Nanobody Side Chains at the Surface of a Lipocalin-Like Domain

A hydrophobic patch ringed by charged residues poses a double problem: a binder must bury greasy side chains in the middle and match charge around the edge. The target here, a lipocalin-like domain-containing protein from Flavobacteriaceae, presents such a site on neighbouring strands and the loops between them. The binder is a nanobody, which meets it mainly through its three CDR loops. Structures and outcomes alike are computed, not measured.

Target sequence: MKHIITISIIILTSCVGLKNVSNELAGKWECYHKELEDGTTKSTDLFSGEEFEYSCDGLIIELKSDFTGSESIGGITFEYKKNDSILNLGNRNYVIEKLTKTELVIRDYDSDGTNLSNFRQKFKKIE

Starting nanobody sequence: QVQLVESGGGLVQAGDSLRLSCAASGLTYYILIMGWFRQAPGREREFVASILRNGITSYGTDSVKGRFAISRDNAKNTMYLQMNSLKPEDTAVYYCAALVESFLLGDGLYWGQGTQVTVSS

Here is the predicted structure of the unmutated complex.
């Protein structure tokens, strides 16, 4: 006798959750703004000590419904997953601060303190 | 992972020119900043020049800025330091460095092994 009959409720909840977010993450997203998590847009070149402005550098990401994606800078493909507000893109973790049909705002989630800088990045959906 | 390999050092005379190269391999698309540092015997490592991915450059001192030029060939993943009008005080081990910031991967600071530049009077 399997106690897995309650799995049907959990599985249905997971499927409904995935359907409820279908098309929200899926699509092409263009970065239009990048800032440090405190809201400042200038940083210090670690080598020179000179200030510079952060830029999205033309970053476009494509997120597919099969939980794979690609990014425009290097043409690199990756896997992604979402667990509540945490979004893992490849080896980097983010908090979703906003997700609508047209806008995605993510902030670095650096729980182990290994990032040199932590950013907020804002994307608009373009496809 | 990024690996950096310097080349082009050597023994030259005061007034000569020398071009250093730094070849990058690995996850080079995410290199935000590349730079040159140098260390003379008994001295701390000092900043010489840096170049951002978008081509913005910085130099450590006005003396270096007037004589040295940093450049970057993204297609070859190679950074250069053109050193003109060399002086004995430019004698040092020159190190290539790269700062990686990646939307998908962890950040990192990477160093090359160094290349010796010796300027005789």
């Amino acid at each position: 006798m399997k106690h897995i009959i309650t799995i049907s409720i959990i599985i249905l909840t997971s499927c409904v959750g995935l359907k409820n977010v279908s098309n929200e993450l899926a699509g092409k997203w263009e970065c239009y703004h990048k800032e440090l998590e405190d809201g400042t847009t200038k940083s210090t070149d670690l080598f020179s000590g000179e200030e510079f402005e952060y830029s999205c550098d033309g970053l476009i990401i494509e997120l597919k419904s099969d939980f794979t994606g690609s990014e425009s800078i290097g043409g690199i493909t990756f896997e992604y997953k979402k667990n509540d507000s945490i979004l893992n893109l490849g080896n980097r973790n983010y908090v979703i601060e906003k997700l609508t049909k047209t806008e995605l705002v993510i902030r670095d989630y650096d729980s182990d303190g290994t990032n040199l800088s932590n950013f907020r990045q804002k994307f608009k959906k373009i496809e | 992972q990024v690996q950096l390999v310097e080349s082009g050092g050597g023994l030259v005379q005061a007034g000569d020119s020398l071009r250093l190269s730094c070849a990058a391999s690995g996850l080079t698309y995410y290199i935000l900043i590349m730079g040159w540092f140098r260390q003379a015997p008994g001295r701390e490592r000092e900043f010489v020049a840096s170049i951002l991915r978008n081509g913005i450059t910085s130099y450590g001192t006005d003396s270096v800025k007037g004589r040295f030029a940093i450049s970057r060939d993204n297609a070859k993943n190679t950074m250069y330091l053109q050193m003109n009008s060399l002086k004995p005080e430019d004698t040092a081990v020159y190190y290539c460095a790269a700062l990686v910031e990646s939307f998908l991967l962890g950040d990192g600071l990477y160093w090359g092994q160094g290349t010796q530049v010796t300027v005789s009077s």

Residues are numbered sequentially along each chain shown, not by an antibody scheme. On the target, Leu59, Ile61, Leu89, Tyr94, Ile106 and Phe123 form the hydrophobic centre. Around it lie the acids Asp45 and Glu71 and the bases Lys34 and Arg92, with Phe47 exposed on a loop. In the starting nanobody, CDR3 covers the centre, while CDR1 and CDR2 reach toward Phe47, Asp45 and Glu71. This design is the first template; each mutant is compared with the current template.

1. The first mutant carries leucine 32 to lysine, phenylalanine 103 to alanine and aspartate 107 to glutamate. In the template, Leu32 (CDR1) lightly touches the target's Phe52. Phe103 (CDR3) fills the hydrophobic centre, and Asp107 (CDR3) pairs with Arg92 and hydrogen-bonds to the backbone of Leu116 and Ser117. The mutant is a poorer predicted binder, so the template stays. Lys32 gains a salt bridge with Asp57, and Glu107 keeps the polar contacts of Asp107, but Ala103 retains only its backbone hydrogen bond to Tyr94. The emptied hydrophobic centre is the likeliest cause.

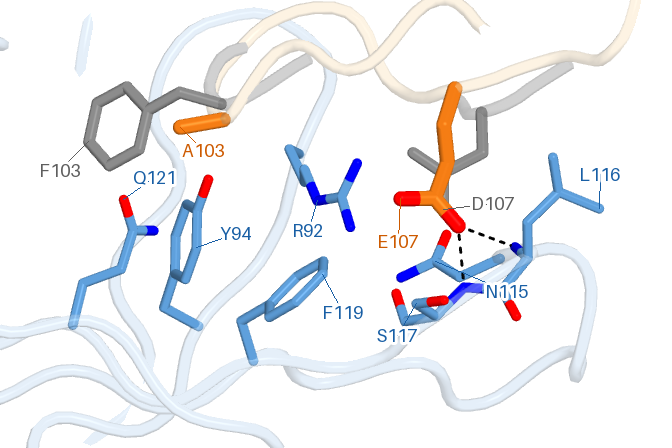
Close-up of phenylalanine 103 to alanine and aspartate 107 to glutamate, with the old side chains gray, the new ones orange and target residues including Arg92, Tyr94 and Leu116 blue. These views use one predicted model apiece and draw its polar contacts as dashes; only those that persist from model to model count as bonds in the text.

2. Next come leucine 32 to lysine and phenylalanine 103 to leucine, at two positions whose template contacts are described above. Predicted binding is essentially unchanged, and the template is kept. Leu103 still lies against Leu59, Leu89 and Tyr94, and Lys32 again pairs with Asp57. A mid-sized hydrophobic side chain probably fills enough of the centre to serve.

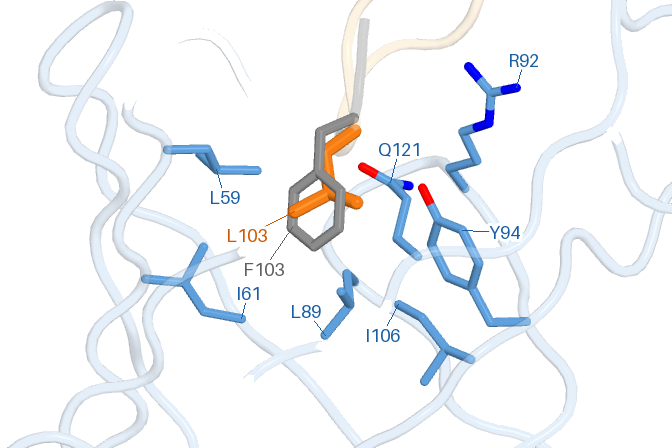
Close-up of phenylalanine 103 to leucine, with target residues including Leu59, Leu89 and Tyr94.

3. This mutant has one mutation, aspartate 107 to glutamate, at the CDR3 residue that pairs with Arg92 and bonds to the Leu116–Ser117 backbone. It is predicted to bind about as well as the template, which stays in place. Glu107 keeps the backbone hydrogen bonds but loses the salt bridge. Both side chains carry the same charge, which may be why the swap matters little.

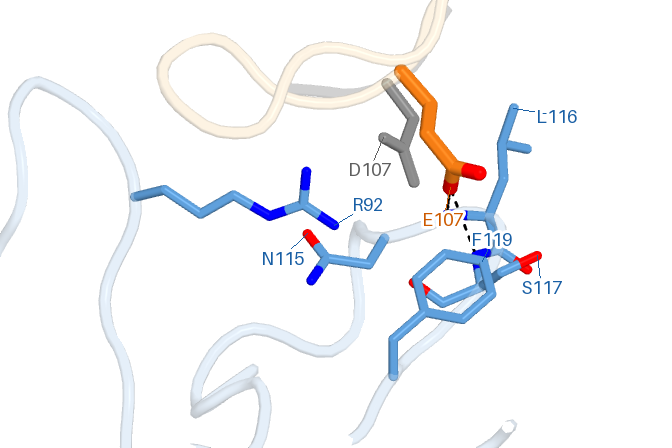
Close-up of aspartate 107 to glutamate, with target residues including Arg92, Leu116 and Ser117.

4. Three CDR3 mutations are combined: phenylalanine 103 to isoleucine, aspartate 107 to glutamate and glycine 108 to lysine. Phe103 and Asp107 make the contacts already described; Gly108 only grazes Leu116. The combination is predicted to improve binding and becomes the new template. Ile103 touches Leu59, Glu71 and Tyr94, Glu107 hydrogen-bonds to Ser117, and Lys108 adds little contact. As glutamate 107 alone is neutral, the gain probably involves Ile103, Lys108 or both, but the contacts do not show how.

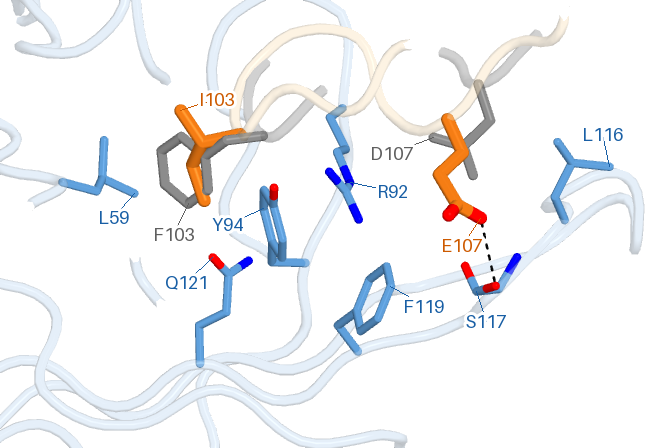
Close-up of phenylalanine 103 to isoleucine and aspartate 107 to glutamate, with target residues including Leu59, Tyr94 and Ser117.

5. Leucine 32 to lysine, isoleucine 33 to glutamate and leucine 104 to serine are tried together. Leu32 rests on the target's Phe52, and Ile33 (CDR1) on Phe47. Leu104 (CDR3) lies against Glu71, Ile76, Phe78 and Leu89, while its backbone bonds to that of Asn91 and Arg92. The mutant comes out level with the template, which is retained. Lys32 finds no lasting partner, and Glu33 keeps Phe47 despite sitting near the like-charged Asp45. Ser104 gains hydrogen bonds to Glu71 but gives up Ile76 and Leu89, perhaps trading one kind of contact for another.

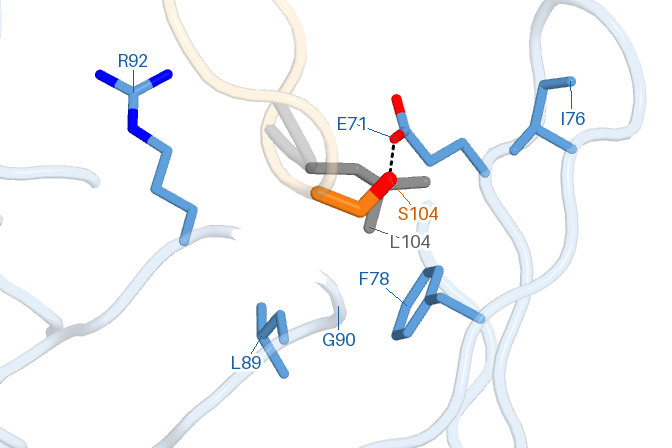
Close-up of leucine 104 to serine, with target residues including Glu71, Ile76, Phe78 and Leu89.

6. Here leucine 105 to glutamate is the only mutation. Leu105, in CDR3, makes slight contact with Asn91 and Arg92. No real change in binding is predicted, and the template carries on. Glu105 hydrogen-bonds to Asn91 while its backbone bonds to Arg92. The polar contact may be offset by the cost of stripping water from a charged side chain.

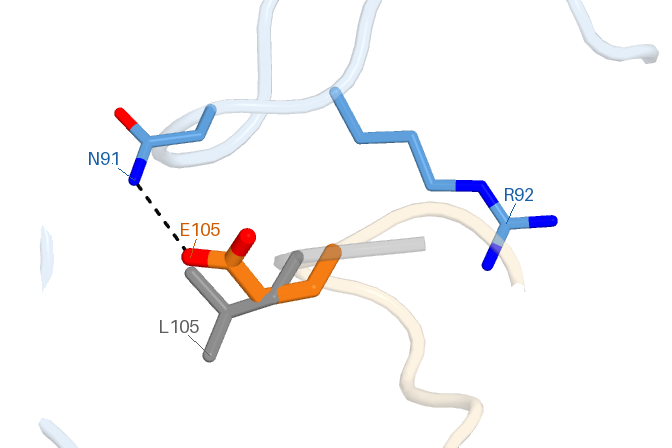
Close-up of leucine 105 to glutamate, with target residues Asn91 and Arg92.

7. Serine 102 to tyrosine alters a CDR3 residue whose backbone hydrogen-bonds to Arg92. The mutant is predicted to destabilize the complex severely, and the template remains. The model finds no dependable placement for the nanobody, so there are no new contacts to read. Since every residue type has the backbone that makes this bond, the bulk of tyrosine is the likelier problem.

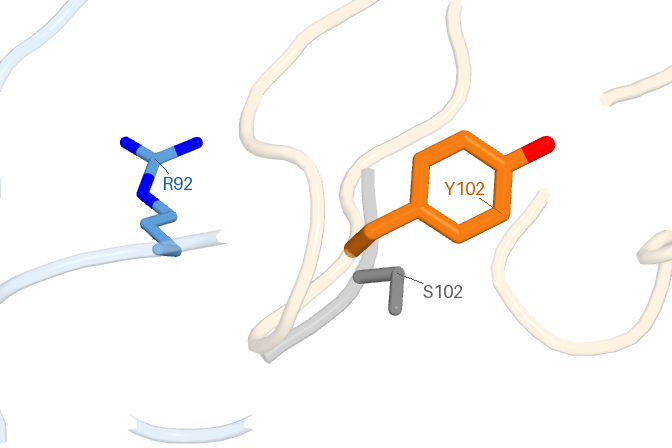
Close-up of serine 102 to tyrosine, with target residue Arg92.

8. This mutant joins tyrosine 30 to phenylalanine, serine 102 to lysine and leucine 104 to glutamine. Tyr30 (CDR1) hydrogen-bonds to Glu71 and touches Ile73, Gly74 and Ile76; Ser102 and Leu104 hold the Arg92 and strand contacts described above. It is a far poorer predicted binder, and the template is unchanged. Again the modelled placement cannot be trusted. A large residue at 102 is a plausible cause, though the other two mutations may share in it.

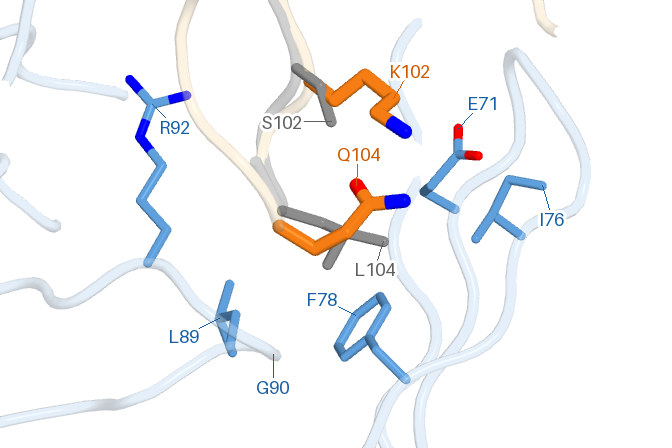
Close-up of leucine 104 to glutamine and serine 102 to lysine, with target residues including Glu71, Phe78 and Arg92.

9. Leucine 52 to lysine now accompanies leucine 105 to glutamate. Leu52 (CDR2) rests on the target's Phe52, and Leu105 lightly touches Asn91 and Arg92. Together they are predicted to stabilize the complex, and the mutant becomes the template. Glu105 again bonds to Asn91, while Lys52 comes just within reach of Asp45. Because glutamate 105 alone is neutral on the same template, lysine 52 seems to matter, perhaps through its charge opposite Asp45.

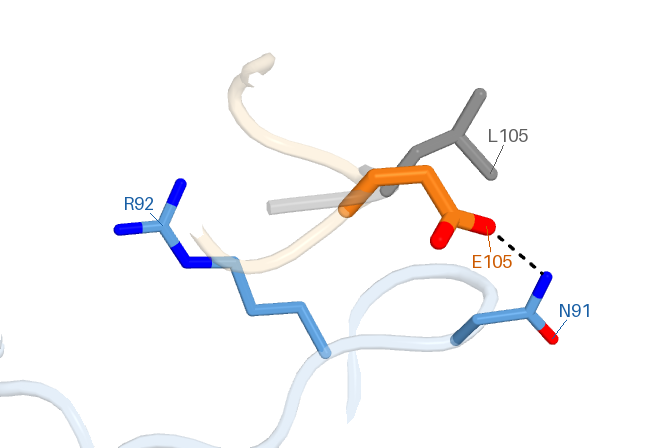
Close-up of leucine 105 to glutamate, with target residues Asn91 and Arg92.

10. Isoleucine 103 to phenylalanine restores the original residue at the hydrophobic centre, where Ile103 touches Leu59, Ile61, Glu71 and Leu89. The two are predicted to bind about equally, so the template holds. Phe103 adds Phe78, Tyr94, Ile106 and Phe123, yet this wider contact brings no predicted gain, and the contacts do not say why.

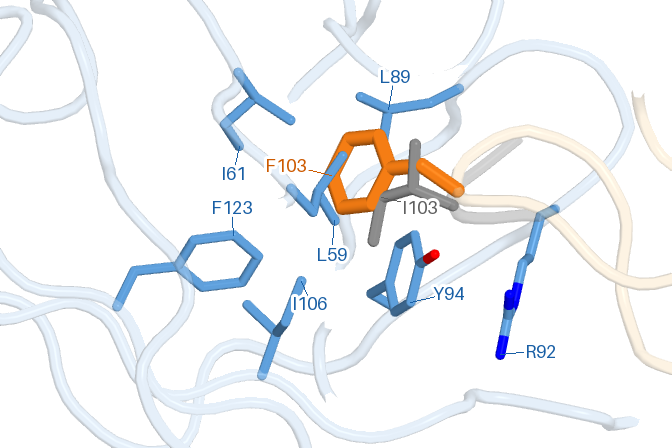
Close-up of isoleucine 103 to phenylalanine, with target residues including Leu59, Tyr94, Ile106 and Phe123.

11. Two CDR1 mutations follow: tyrosine 29 to tryptophan and glycine 35 to lysine. The Tyr29 side chain hydrogen-bonds to the backbone of Ile73 and Gly74; Gly35 sits at the margin of Phe47. This pair is predicted to impair binding, and the template is not replaced. Trp29 keeps no lasting contact, Lys35 gains none, and Ile33 and Ser50 lose Phe47. Loss of the tyrosine hydroxyl may contribute, but lysine 35 cannot be excluded.

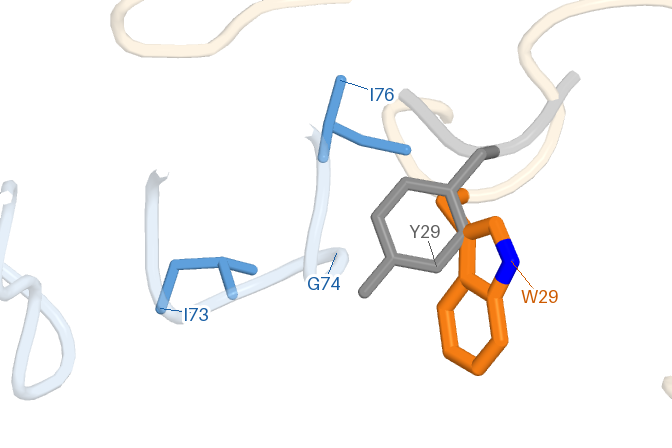
Close-up of tyrosine 29 to tryptophan, with target residues Ile73, Gly74 and Ile76.

12. Serine 50 to arginine, glutamate 101 to lysine and serine 102 to phenylalanine come as a set. Ser50 (CDR2) rests on Phe47, Glu101 (CDR3) forms salt bridges with Lys34 and Arg92, and the Ser102 backbone bonds to Arg92. The set is predicted to destabilize the complex strongly, leaving the template as it was. No reliable placement emerges. Lysine 101 would set positive charge against two bases, a likely but not isolated cause.

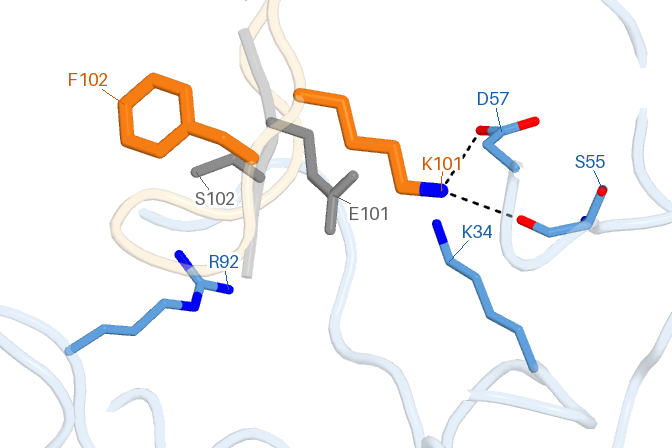
Close-up of glutamate 101 to lysine and serine 102 to phenylalanine, with target residues including Lys34 and Arg92.

13. Now serine 50 to aspartate, arginine 53 to isoleucine and glutamate 101 to glutamine are combined. Ser50 and Glu101 act as just described, and Arg53 (CDR2) only brushes Ile73. The result is a much poorer predicted binder, and the template persists. Asp50 lies near the like-charged Asp45, Ile53 makes no lasting contact, and Gln101 hydrogen-bonds to Lys34 but forms no salt bridge. Losing the charge at 101 may weaken the hold on the two bases, though no mutation is isolated.

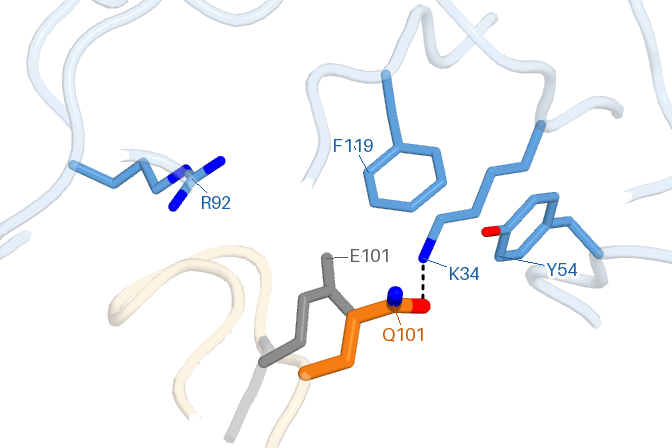
Close-up of glutamate 101 to glutamine, with target residues including Lys34, Arg92 and Phe119.

14. Methionine 34 to leucine, leucine 104 to serine and glutamate 107 to glycine form the next mutant. Met34 (CDR1) barely meets Phe47, Leu104 covers Ile76, Phe78 and Leu89, and Glu107 bonds to Ser117 and touches Leu116 and Phe119. Binding is predicted to weaken, and the template survives. Leu34 changes little, Ser104 keeps Phe78 and bonds to Glu71, and Gly107 makes only slight contact. Glycine has no side chain to replace glutamate's hydrogen bonds, but serine 104 may also cost something.

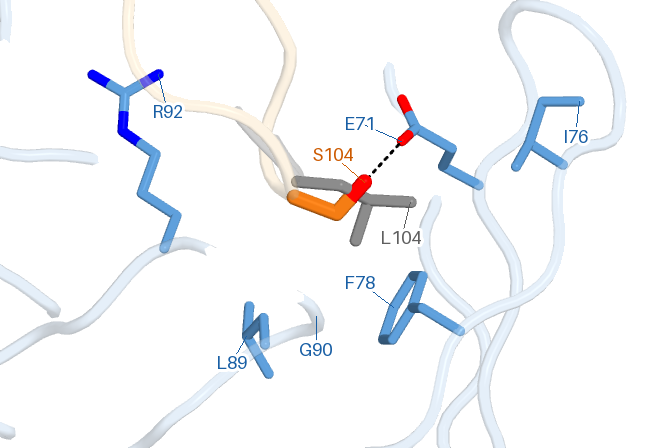
Close-up of leucine 104 to serine, with target residues including Glu71, Ile76, Phe78 and Leu89.

15. Serine 58 to tyrosine enlarges a CDR2 residue at the edge, where Ser58 lightly touches Ser48 and Glu50. The prediction hardly moves, and the template is kept. Tyr58 lies more fully against both residues, while Tyr29 loses Ile73. An aromatic ring may gain little from such polar neighbours.

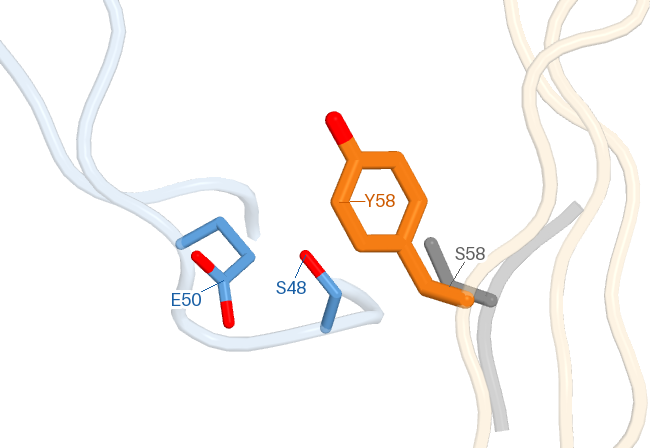
Close-up of serine 58 to tyrosine, with target residues Ser48 and Glu50.

16. Isoleucine 33 to glutamate, seen earlier only in combination, is tested alone. Ile33 rests on Phe47, close to Asp45. The mutant is a far better predicted binder and becomes the template. Glu33 keeps Phe47 and sits near Asp45, whose like charge should be unfavourable. Tyr29 shifts to Asn91, and Tyr30 regains Ile73 and Gly74. These contacts do not account for so large a gain; nearby Lys52 may help to offset the repulsion.

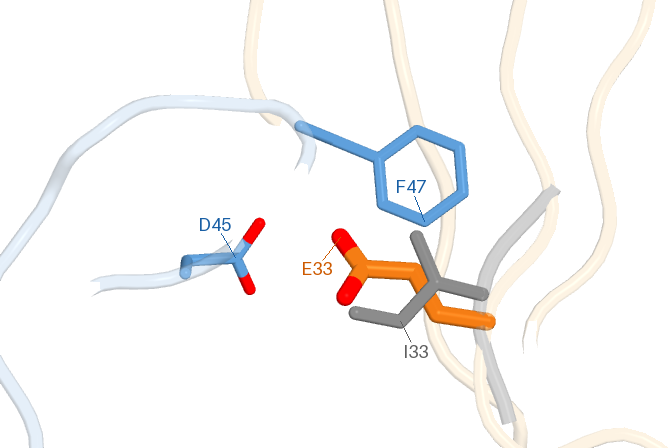
Close-up of isoleucine 33 to glutamate, with target residues Asp45 and Phe47.

This last template is the best design overall, and it is predicted to bind far better than the starting nanobody. It carries glutamate 33, lysine 52, isoleucine 103, glutamate 105, glutamate 107 and lysine 108.

Final nanobody sequence: QVQLVESGGGLVQAGDSLRLSCAASGLTYYILEMGWFRQAPGREREFVASIKRNGITSYGTDSVKGRFAISRDNAKNTMYLQMNSLKPEDTAVYYCAALVESILEGEKLYWGQGTQVTVSS

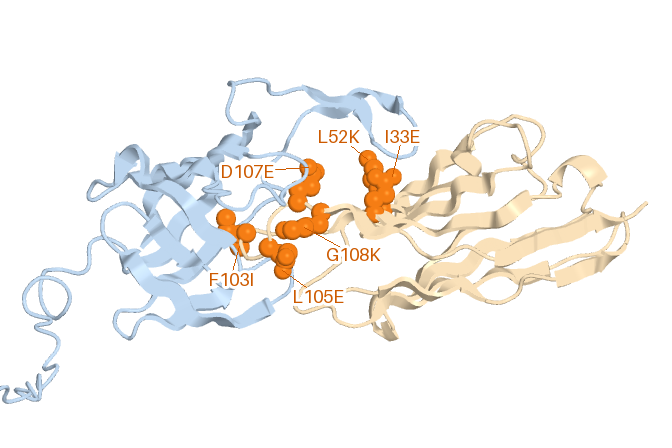
The whole final complex, with the target pale blue, the nanobody pale orange and the side chains that differ from the start shown as orange spheres.

What this target wants from a binder

The predictions favor a CDR3 with a hydrophobic core and charged flanks. Position 103 wants a hydrophobic side chain of real size: phenylalanine, leucine and isoleucine all serve, whereas alanine appears in a weaker mutant. Leucine suits 104, beside Ile76, Phe78 and Leu89; serine there is neutral in one combination and part of a loss in another.

Position 102 should stay small. Tyrosine alone is severely unfavourable, and lysine and phenylalanine appear in similarly poor combinations. Position 101 probably needs an acid facing Lys34 and Arg92, since both replacements occur in much weaker mutants, though never alone. At 107, aspartate and glutamate are interchangeable when tested directly, while glycine belongs to a losing set. Glutamate at 105 is tolerated rather than clearly helpful.

In CDR2, lysine 52 is favored near Asp45, while serine 50 is best left alone, as both charged replacements sit in poor combinations. Position 58 tolerates tyrosine without benefit. In CDR1, tyrosine 29 is the safer choice, and glutamate 33 gives the largest predicted gain from a single mutation. That gain is a caution too: a like-charged neighbour does not always predict a loss, and a contact list does not always explain a gain.